# Swaps in a minibinder against aspartate kinase

The binder covers a patch of bacterial aspartate kinase made of a short strand, its neighbouring loops and the end of a helix. Leucine, isoleucine and proline side chains lie there among glycines, which leave the backbone accessible. All structures and binding effects described here are computed, and none has been measured.

Target sequence: MRRSAGERKLADFLRSGAQNPSPMPPVNDLRQLLQNLCPERNPGTYVFTLVPDTAGIDRTLPVATIREPEGTTLILQQEVADGLGLPYTYRAAWITLRVRSDLAAVGLTAAVATALAAEGISCNVMAGYYHDHLFVEVERGEAALRVLRRLSEGEREG

Starting binder, 90 residues: QKKYKYALQMIEEMAKTESGKEALKEFGEAAKKYEDPEEVLAEFEKRIKEKFKKNSKAYKDAEMILAALKNLKKNGPEAYEEIKEKALKL

A model of the two together, with the target as the first chain:
């Protein structure tokens, strides 16, 4: 669904009227994406589980699914998994990067994961059509938000 | 529909793999040592950490089997006992 003709990057698109646009020098889109990262923690606790097949599971319940050779990975709210009796070992905070990123954009995932890794926070990244999504250990959710906000603030000042 | 169905299905599918069989053997060893399911599962968790390299495929499979067994103990204790009896024979 990405459209290139007549559309601009997120920040430039939001200023799309010709009034007072500052021409930006050619810089990679990564800097603009990081400046506007806007990380937000979604409510609740999420879990990763695996089923051999999805028969009998309401398709609207998972936040995301991935088919793998071992079965289908489901990402669900913890209480939904508990209600269905689905086993899991990992409890996550779900953070959405509100910046709208192009699926062909380069470097955003790497920059985010690197910043979190520098603080000892493992993250699991999933690309949505409009936004990137991160899952981190539930106990590290607020720490991850602080790291991402600092990353974004550093790009604005630098 | 039974609340333990997926946990039981998970254990049964994993029992077909080498790593799952290894984990179930360790569960069986834990069950030889204790009778209380809480103590069996705690011993099984200890044995997982001692026997399998952290973050290996075998470790991850064993951790999922532990999670499924905890689910069975809570939601389907008769199914838990059946798995335990099978594991004791390994």
């Amino acid at each position: 669904m990405r459209r290139s003709a007549g559309e601009r990057k997120l920040a430039d698109f939001l200023r799309s009227g010709a009034q007072n646009p500052s021409p930006m020098p050619p810089v990679n889109d990564l800097r603009q994406l990081l400046q506007n990262l806007c990380p937000e923690r979604n409510p609740g606790t999420y879990v990763f589980t695996l089923v051999p097949d999805t028969a009998g599971i309401d398709r609207t319940l998972p936040v995301a699914t991935i088919r793998e050779p071992e079965g289908t990975t489901l990402i669900l709210q913890q209480e939904v998994a508990d209600g269905l009796g689905l086993p899991y070992t990992y409890r996550a905070a779900w953070i959405t990067l509100r910046v709208r990123s192009d699926l062909a954009a380069v470097g955003l995932t790497a920059a985010v994961a690197t910043a979190l890794a520098a603080e000892g926070i493992s993250c699991n990244v999933m690309a949505g059509y409009y936004h990137d999504h991160l899952f981190v250990e539930v106990e590290r959710g607020e720490a991850a938000l602080r790291v991402l906000r600092r990353l974004s603030e550093g790009e604005r000042e630098g | 529909q039974k609340k333990y169905k997926y946990a039981l299905q998970m254990i049964e599918e994993m029992a077909k793999t080498e790593s799952g069989k290894e984990a179930l053997k360790e569960f069986g060893e834990a069950a030889k040592k204790y009778e209380d399911p809480e103590e069996v599962l705690a011993e099984f968790e200890k044995r997982i950490k001692e026997k399998f390299k952290k973050n290996s495929k075998a470790y991850k499979d064993a951790e999922m089997i532990l999670a499924a067994l905890k689910n069975l103990k809570k939601n389907g204790p008769e199914a838990y006992e059946e798995i335990k009896e099978k594991a004791l024979k390994l």

At the start, binder helix 1 sets Y6 against target I57 and L86, M10 against target L50 and P87, and E13 against target P52. From helix 4, M64 and A68 meet target P87, M64 also reaches target Y88, and N71 hydrogen-bonds to the backbone of target G85. Every swap is in the binder, and each variant is compared with the working design, the best one so far.

## A7P and N75K

Carrying A7P and N75K, the binder is predicted to interact with the target far more weakly than the starting design does. A7 in helix 1 grazes target G85 and P87, while N75 in helix 4 has no stable contact. The variant has no reliable bound pose. Proline lacks a backbone amide hydrogen and may distort helix 1, though its effect is not isolated.

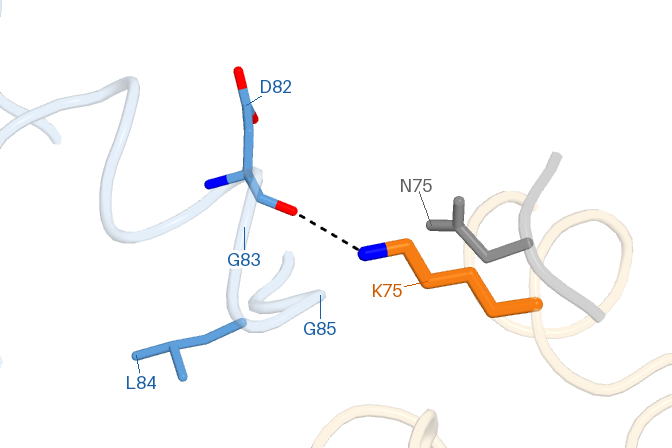
N75K near target D82, G83, L84 and G85, with the old side chain in gray, the new one in orange and target residues in blue. The close-ups each come from a single predicted structure, whose polar contacts are dashed; the description keeps to bonds found in a majority of the models.

## A7F and E63G

The model suggests that A7F with E63G leaves affinity far lower than before. Both original residues touch the target lightly, with E63 of helix 4 brushing target T89, and the variant cannot be placed with confidence. Phenylalanine may be too bulky beside the target loop, and glycine may loosen helix 4.

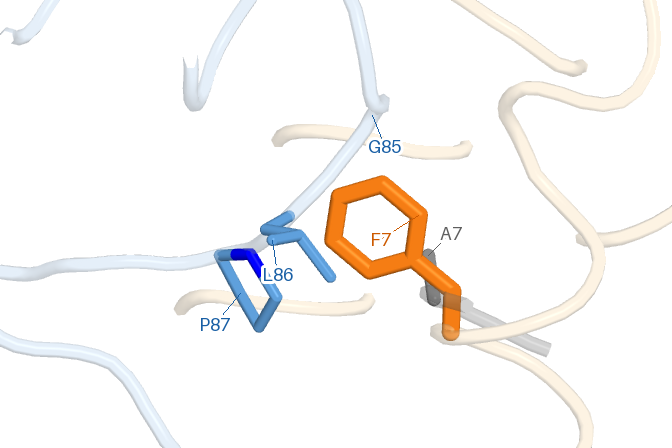
A7F beside target G85, L86 and P87.

## K3I and A7V

After K3I and A7V, the binder is expected to show a large loss in affinity. K3, in the loop before helix 1, originally rests on target G83. No dependable pose emerges, so contacts cannot tell whether losing lysine or adding valine matters more. The starting sequence remains the working design.

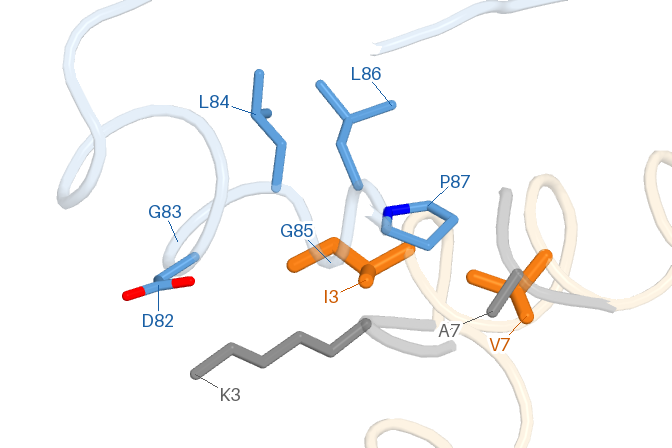
K3I and A7V laid onto the earlier design's pose, with target residues D82 through P87.

## Q9M and E13W

Q9M and E13W may render the binder more potent at binding the target, according to the prediction. In helix 1, Q9 only skims target P52, whereas M9 packs against P52 and A55. E13 meets just target P52, whereas W13 spreads across target L50, V51, P52, E70 and G71. Covering more nonpolar surface plausibly explains the gain.

Elsewhere, binder Y6 gains target L84, and A7 forms a backbone hydrogen bond with target G85. The binder gives up K3 packing on target G83, M64 packing on target Y88 and the N71 hydrogen bond. Both swaps enter the working design.

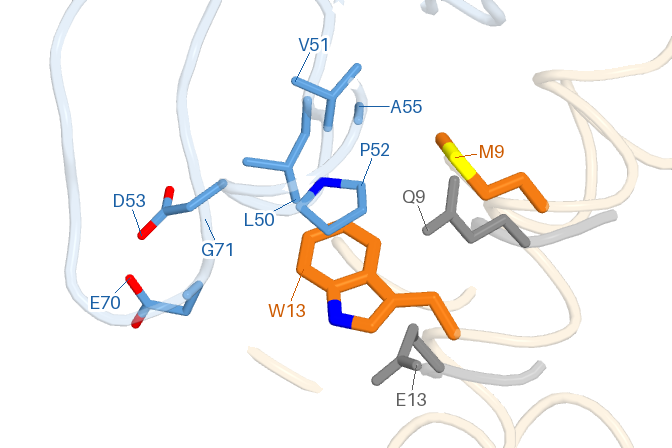
E13W and Q9M with target L50, V51, P52, A55, E70 and G71.

## K3S and Y6D

Carrying K3S and Y6D, the binder forms a far weaker modelled interaction than the working design. K3 now only brushes the target, but Y6 lies against target I57, L84 and L86. The variant's pose is uncertain. A short, charged aspartate probably suits this greasy cluster poorly.

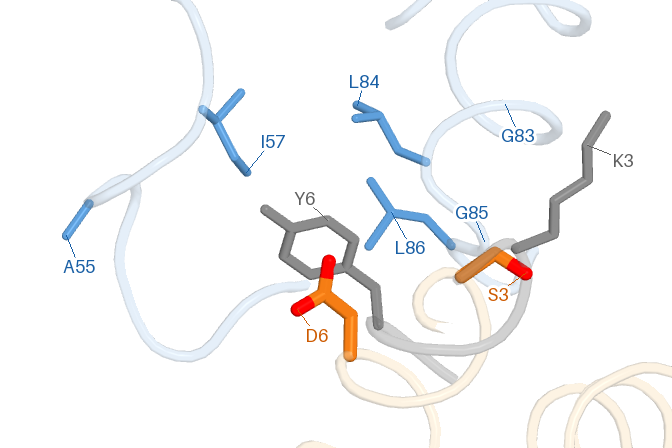
Y6D and K3S near target A55, I57 and G83 through L86.

## A7T and M10F

The model suggests that A7T with M10F leaves affinity far higher than before. T7, like A7, hydrogen-bonds to the backbone of target G85, and F10 keeps methionine's partners, target L50 and P87. A rigid ring may fill that space better, while threonine offers a small polar group beside exposed backbone. Neither swap can take sole credit.

Binder Y6 also gains a hydrogen bond to the backbone of target G56, and binder K57 and M64 gain packing on target E70 and T49, respectively. Both swaps are carried forward.

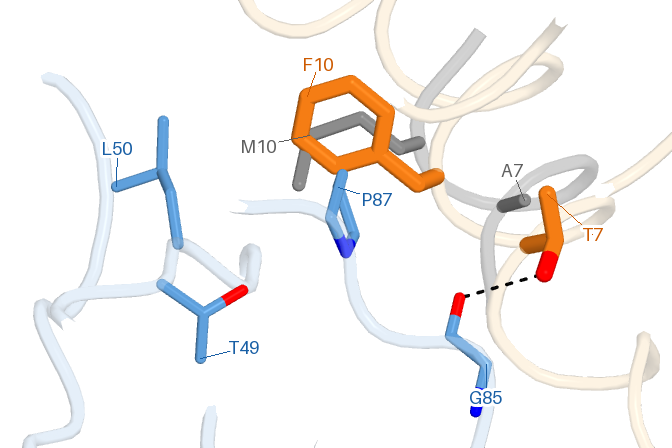
M10F and A7T with target T49, L50, G85 and P87.

## Y6Q and A68S

After Y6Q and A68S, the binder is predicted to lose much of its affinity relative to the working design. Q6 keeps target L84 and L86 but loses target I57 and the bond to G56. In helix 4, S68 only grazes target P87, where alanine packs. Both swaps appear to thin the nonpolar contact.

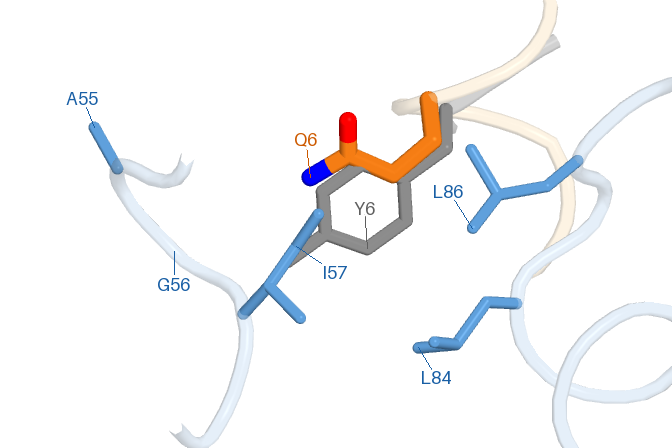
Y6Q among target A55, G56, I57, L84 and L86.

## F10M and M14L

F10M and M14L may make the binder far less potent in predicted binding. M10 touches target L50, V51 and P87, while L14 loses the faint contact of M14 with target L50. Binder Y6 loses its bond to target G56, and T7 gains a backbone-to-backbone bond with target G85. Methionine still reaches the ring's partners, which suggests that shape matters more than reach.

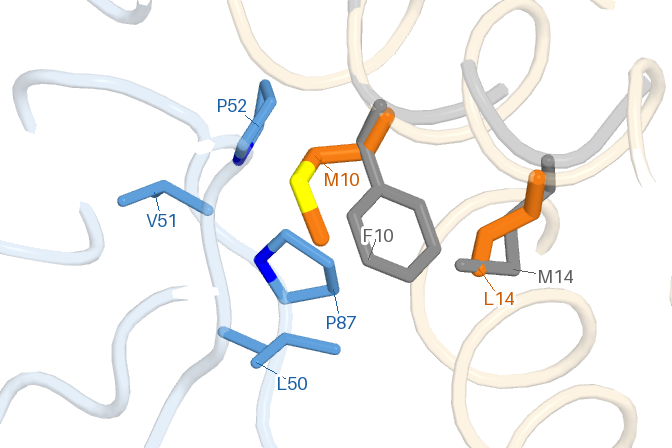
F10M and M14L with target L50, V51, P52 and P87.

## F10L and K57R

With F10L and K57R, the binder's computed interaction is far weaker than that of the working design. L10 holds target L50 but loses P87, and binder W13 comes off target L50 and V51. R57 in helix 4 adds a salt bridge to target E70, and K3 gains a backbone bond with target G85. These polar gains apparently cannot replace the lost packing.

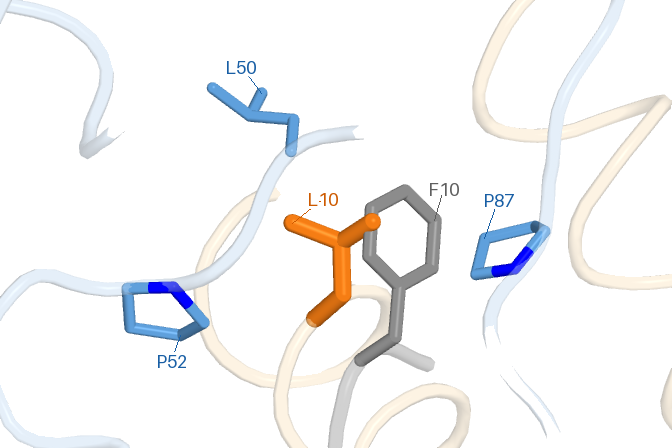
F10L beside target L50, P52 and P87.

## W13Y and T17N

The model suggests that W13Y with T17N leaves affinity about where it was. Y13 keeps target P52 and E70, loses target L50, V51 and G71, and adds a hydrogen bond to the E70 backbone that may offset its smaller ring. Binder loop position 17 has no lasting contact either way, and Y6 loses its bond to target G56. The working design is unchanged.

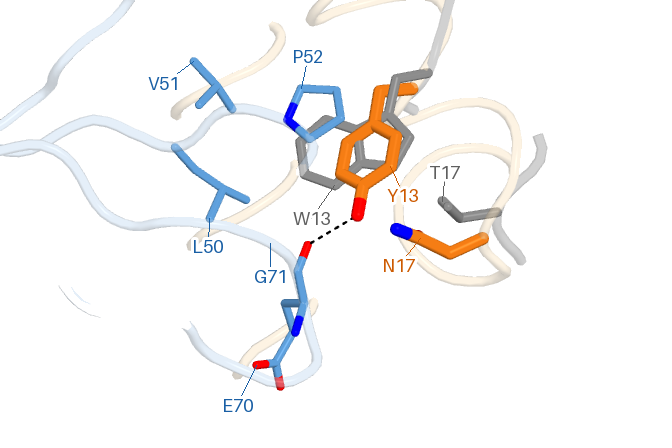
W13Y and T17N with target L50, V51, P52, E70 and G71.

## K3I and F10L

After K3I and F10L, the binder is expected to show a steep drop in affinity. I3, like lysine, only skims the target. L10 retains both target L50 and P87 here, yet binder W13 again loses target L50 and V51, and Y6 loses target L84. The repeated change at W13 suggests that F10 helps seat its neighbour.

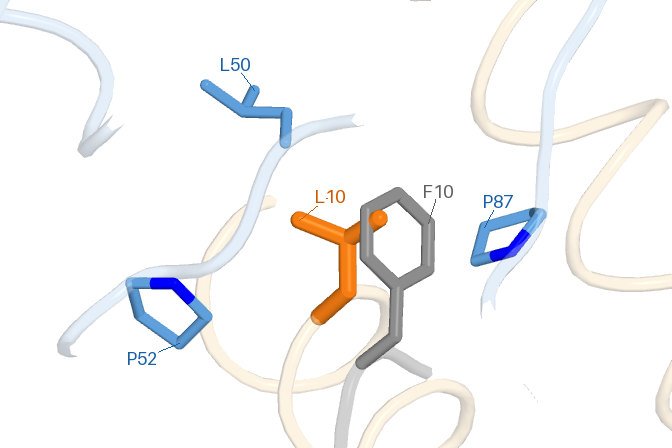
F10L with target L50, P52 and P87.

## Y6I and F10Y

Y6I and F10Y may leave the binder far less potent at binding, as modelled. I6 keeps target L84 and L86 but no longer reaches I57 or G56. Y10 keeps target P87 but loses L50, and binder W13 loses target G71. Isoleucine may be too short to span its site, and the added hydroxyl at position 10 may sit poorly among nonpolar partners.

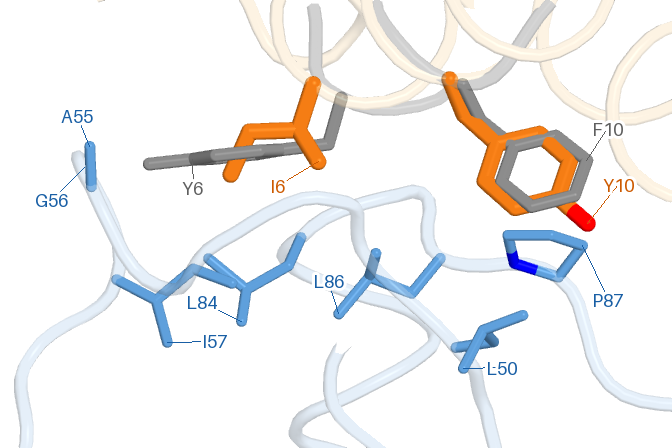
Y6I and F10Y with target L50, G56, I57, L84, L86 and P87.

## Y6F and A68F

Carrying Y6F and A68F, the binder is predicted to hold the target far more weakly than the working design does. No trustworthy pose is found. F6 lacks the hydroxyl of Y6, but the W13Y and T17N variant loses the bond to target G56 at no evident cost. Crowding is thus a plausible cause, since F68 puts a large ring where alanine already meets target P87.

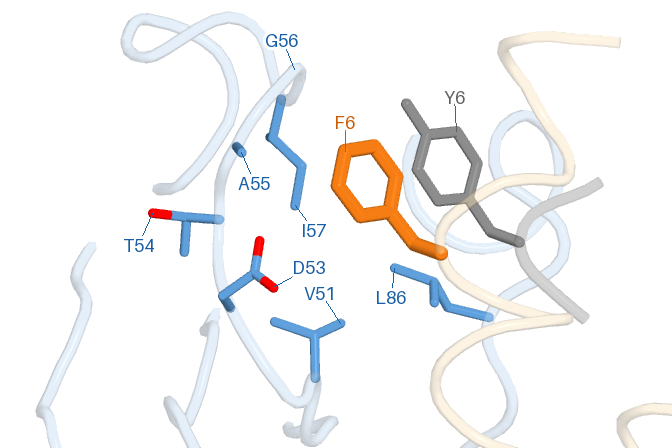
Y6F near target V51, D53 through I57, and L86.

## F10S and N71A

The model puts affinity far lower than before with F10S and N71A. S10 touches target P87 but loses L50, and A71 gives up asparagine's light contact with target G85 through P87. Binder Y6 loses its bond to target G56, and M64 leaves target T49. Serine is probably too small and polar to replace the ring.

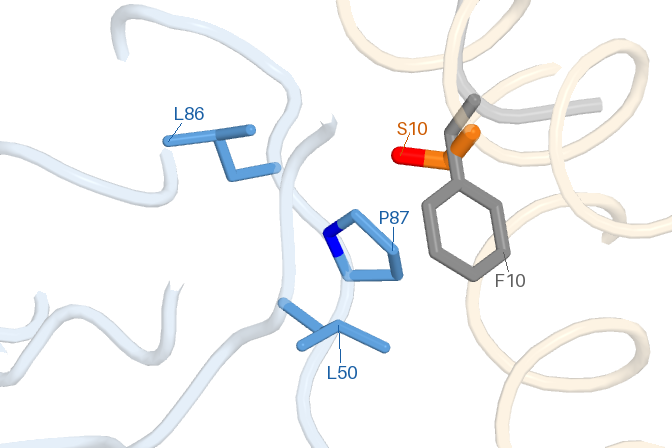
F10S beside target L50, L86 and P87.

## K2E and E63A

After K2E and E63A, the binder is expected to show a gain in affinity over the working design. Loop position 2 has no stable target contact before or after, A63 brushes target T89 as glutamate does, and binder Y6 loses its bond to target G56. The contacts do not explain the gain, though charge distribution or alanine's preference for helices might contribute. Both swaps join the working design.

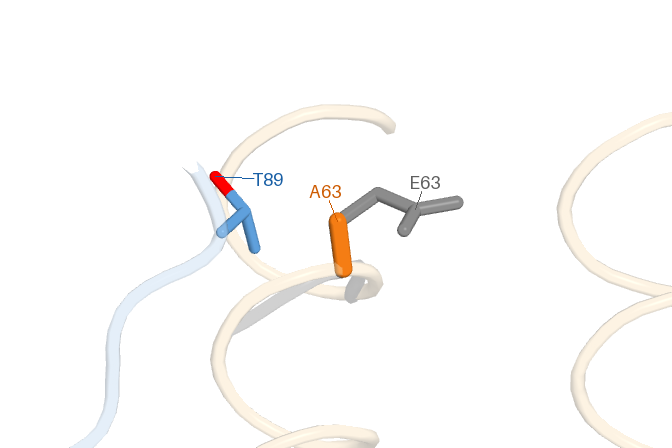
E63A next to target T89.

## F10Y and W13Y

F10Y and W13Y may render the binder less potent in computed binding than the working design. Y10 keeps target L50 and P87. Y13 bonds to the backbone of target E70, but its packing shrinks to target P52. Since W13Y is tolerated alongside T17N, the hydroxyl at position 10 is a reasonable suspect, although the backgrounds differ. Neither swap is kept.

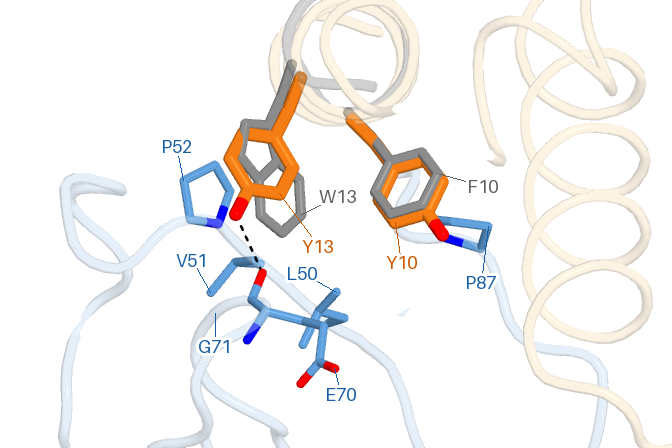
W13Y and F10Y with target L50, V51, P52, E70, G71 and P87.

## The resulting design and what the target favors

The best design overall carries K2E, A7T, Q9M, M10F, E13W and E63A. It has a confidently modelled interface and is predicted to bind far better than the start.

Final sequence: QEKYKYTLMFIEWMAKTESGKEALKEFGEAAKKYEDPEEVLAEFEKRIKEKFKKNSKAYKDAAMILAALKNLKKNGPEAYEEIKEKALKL

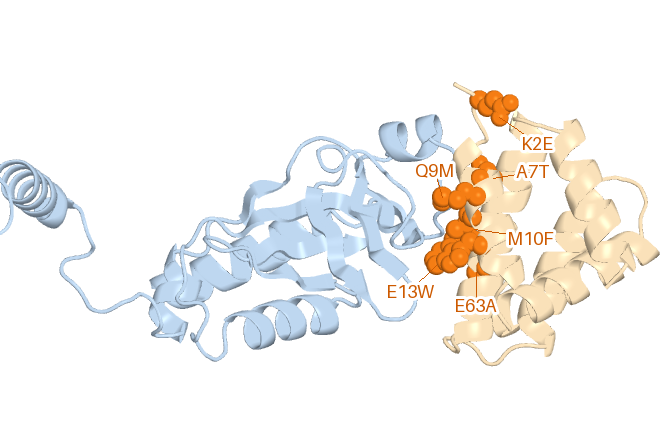
The whole final complex, with the target in pale blue, the binder in pale orange and side chains that differ from the start as orange spheres.

The predictions favor an aromatic face on binder helix 1. Tyrosine at position 6 spans target I57, L84 and L86, and phenylalanine at 10 bridges target L50 and P87. Tryptophan at 13 covers target L50 through P52, E70 and G71, with tyrosine a possible substitute. Beside them, methionine at 9 covers target V51, P52 and A55, and a small threonine at 7 bonds to the backbone of target G85.

Binder helix 4 supports this face, with K57 against target E70, M64 across target T49, P87 and Y88, and small alanines at 67 and 68 against target P87. E2 and A63 are favored as a pair, for reasons the contacts leave open.

The predictions disfavor variants that replace binder Y6, F10 or A68, or that put proline, valine or phenylalanine at position 7. Because all swaps come in pairs, these warnings are firmest where they recur, at positions 6 and 10. Overall, the models favor preserving the fit of these two rings over adding polar contacts around them.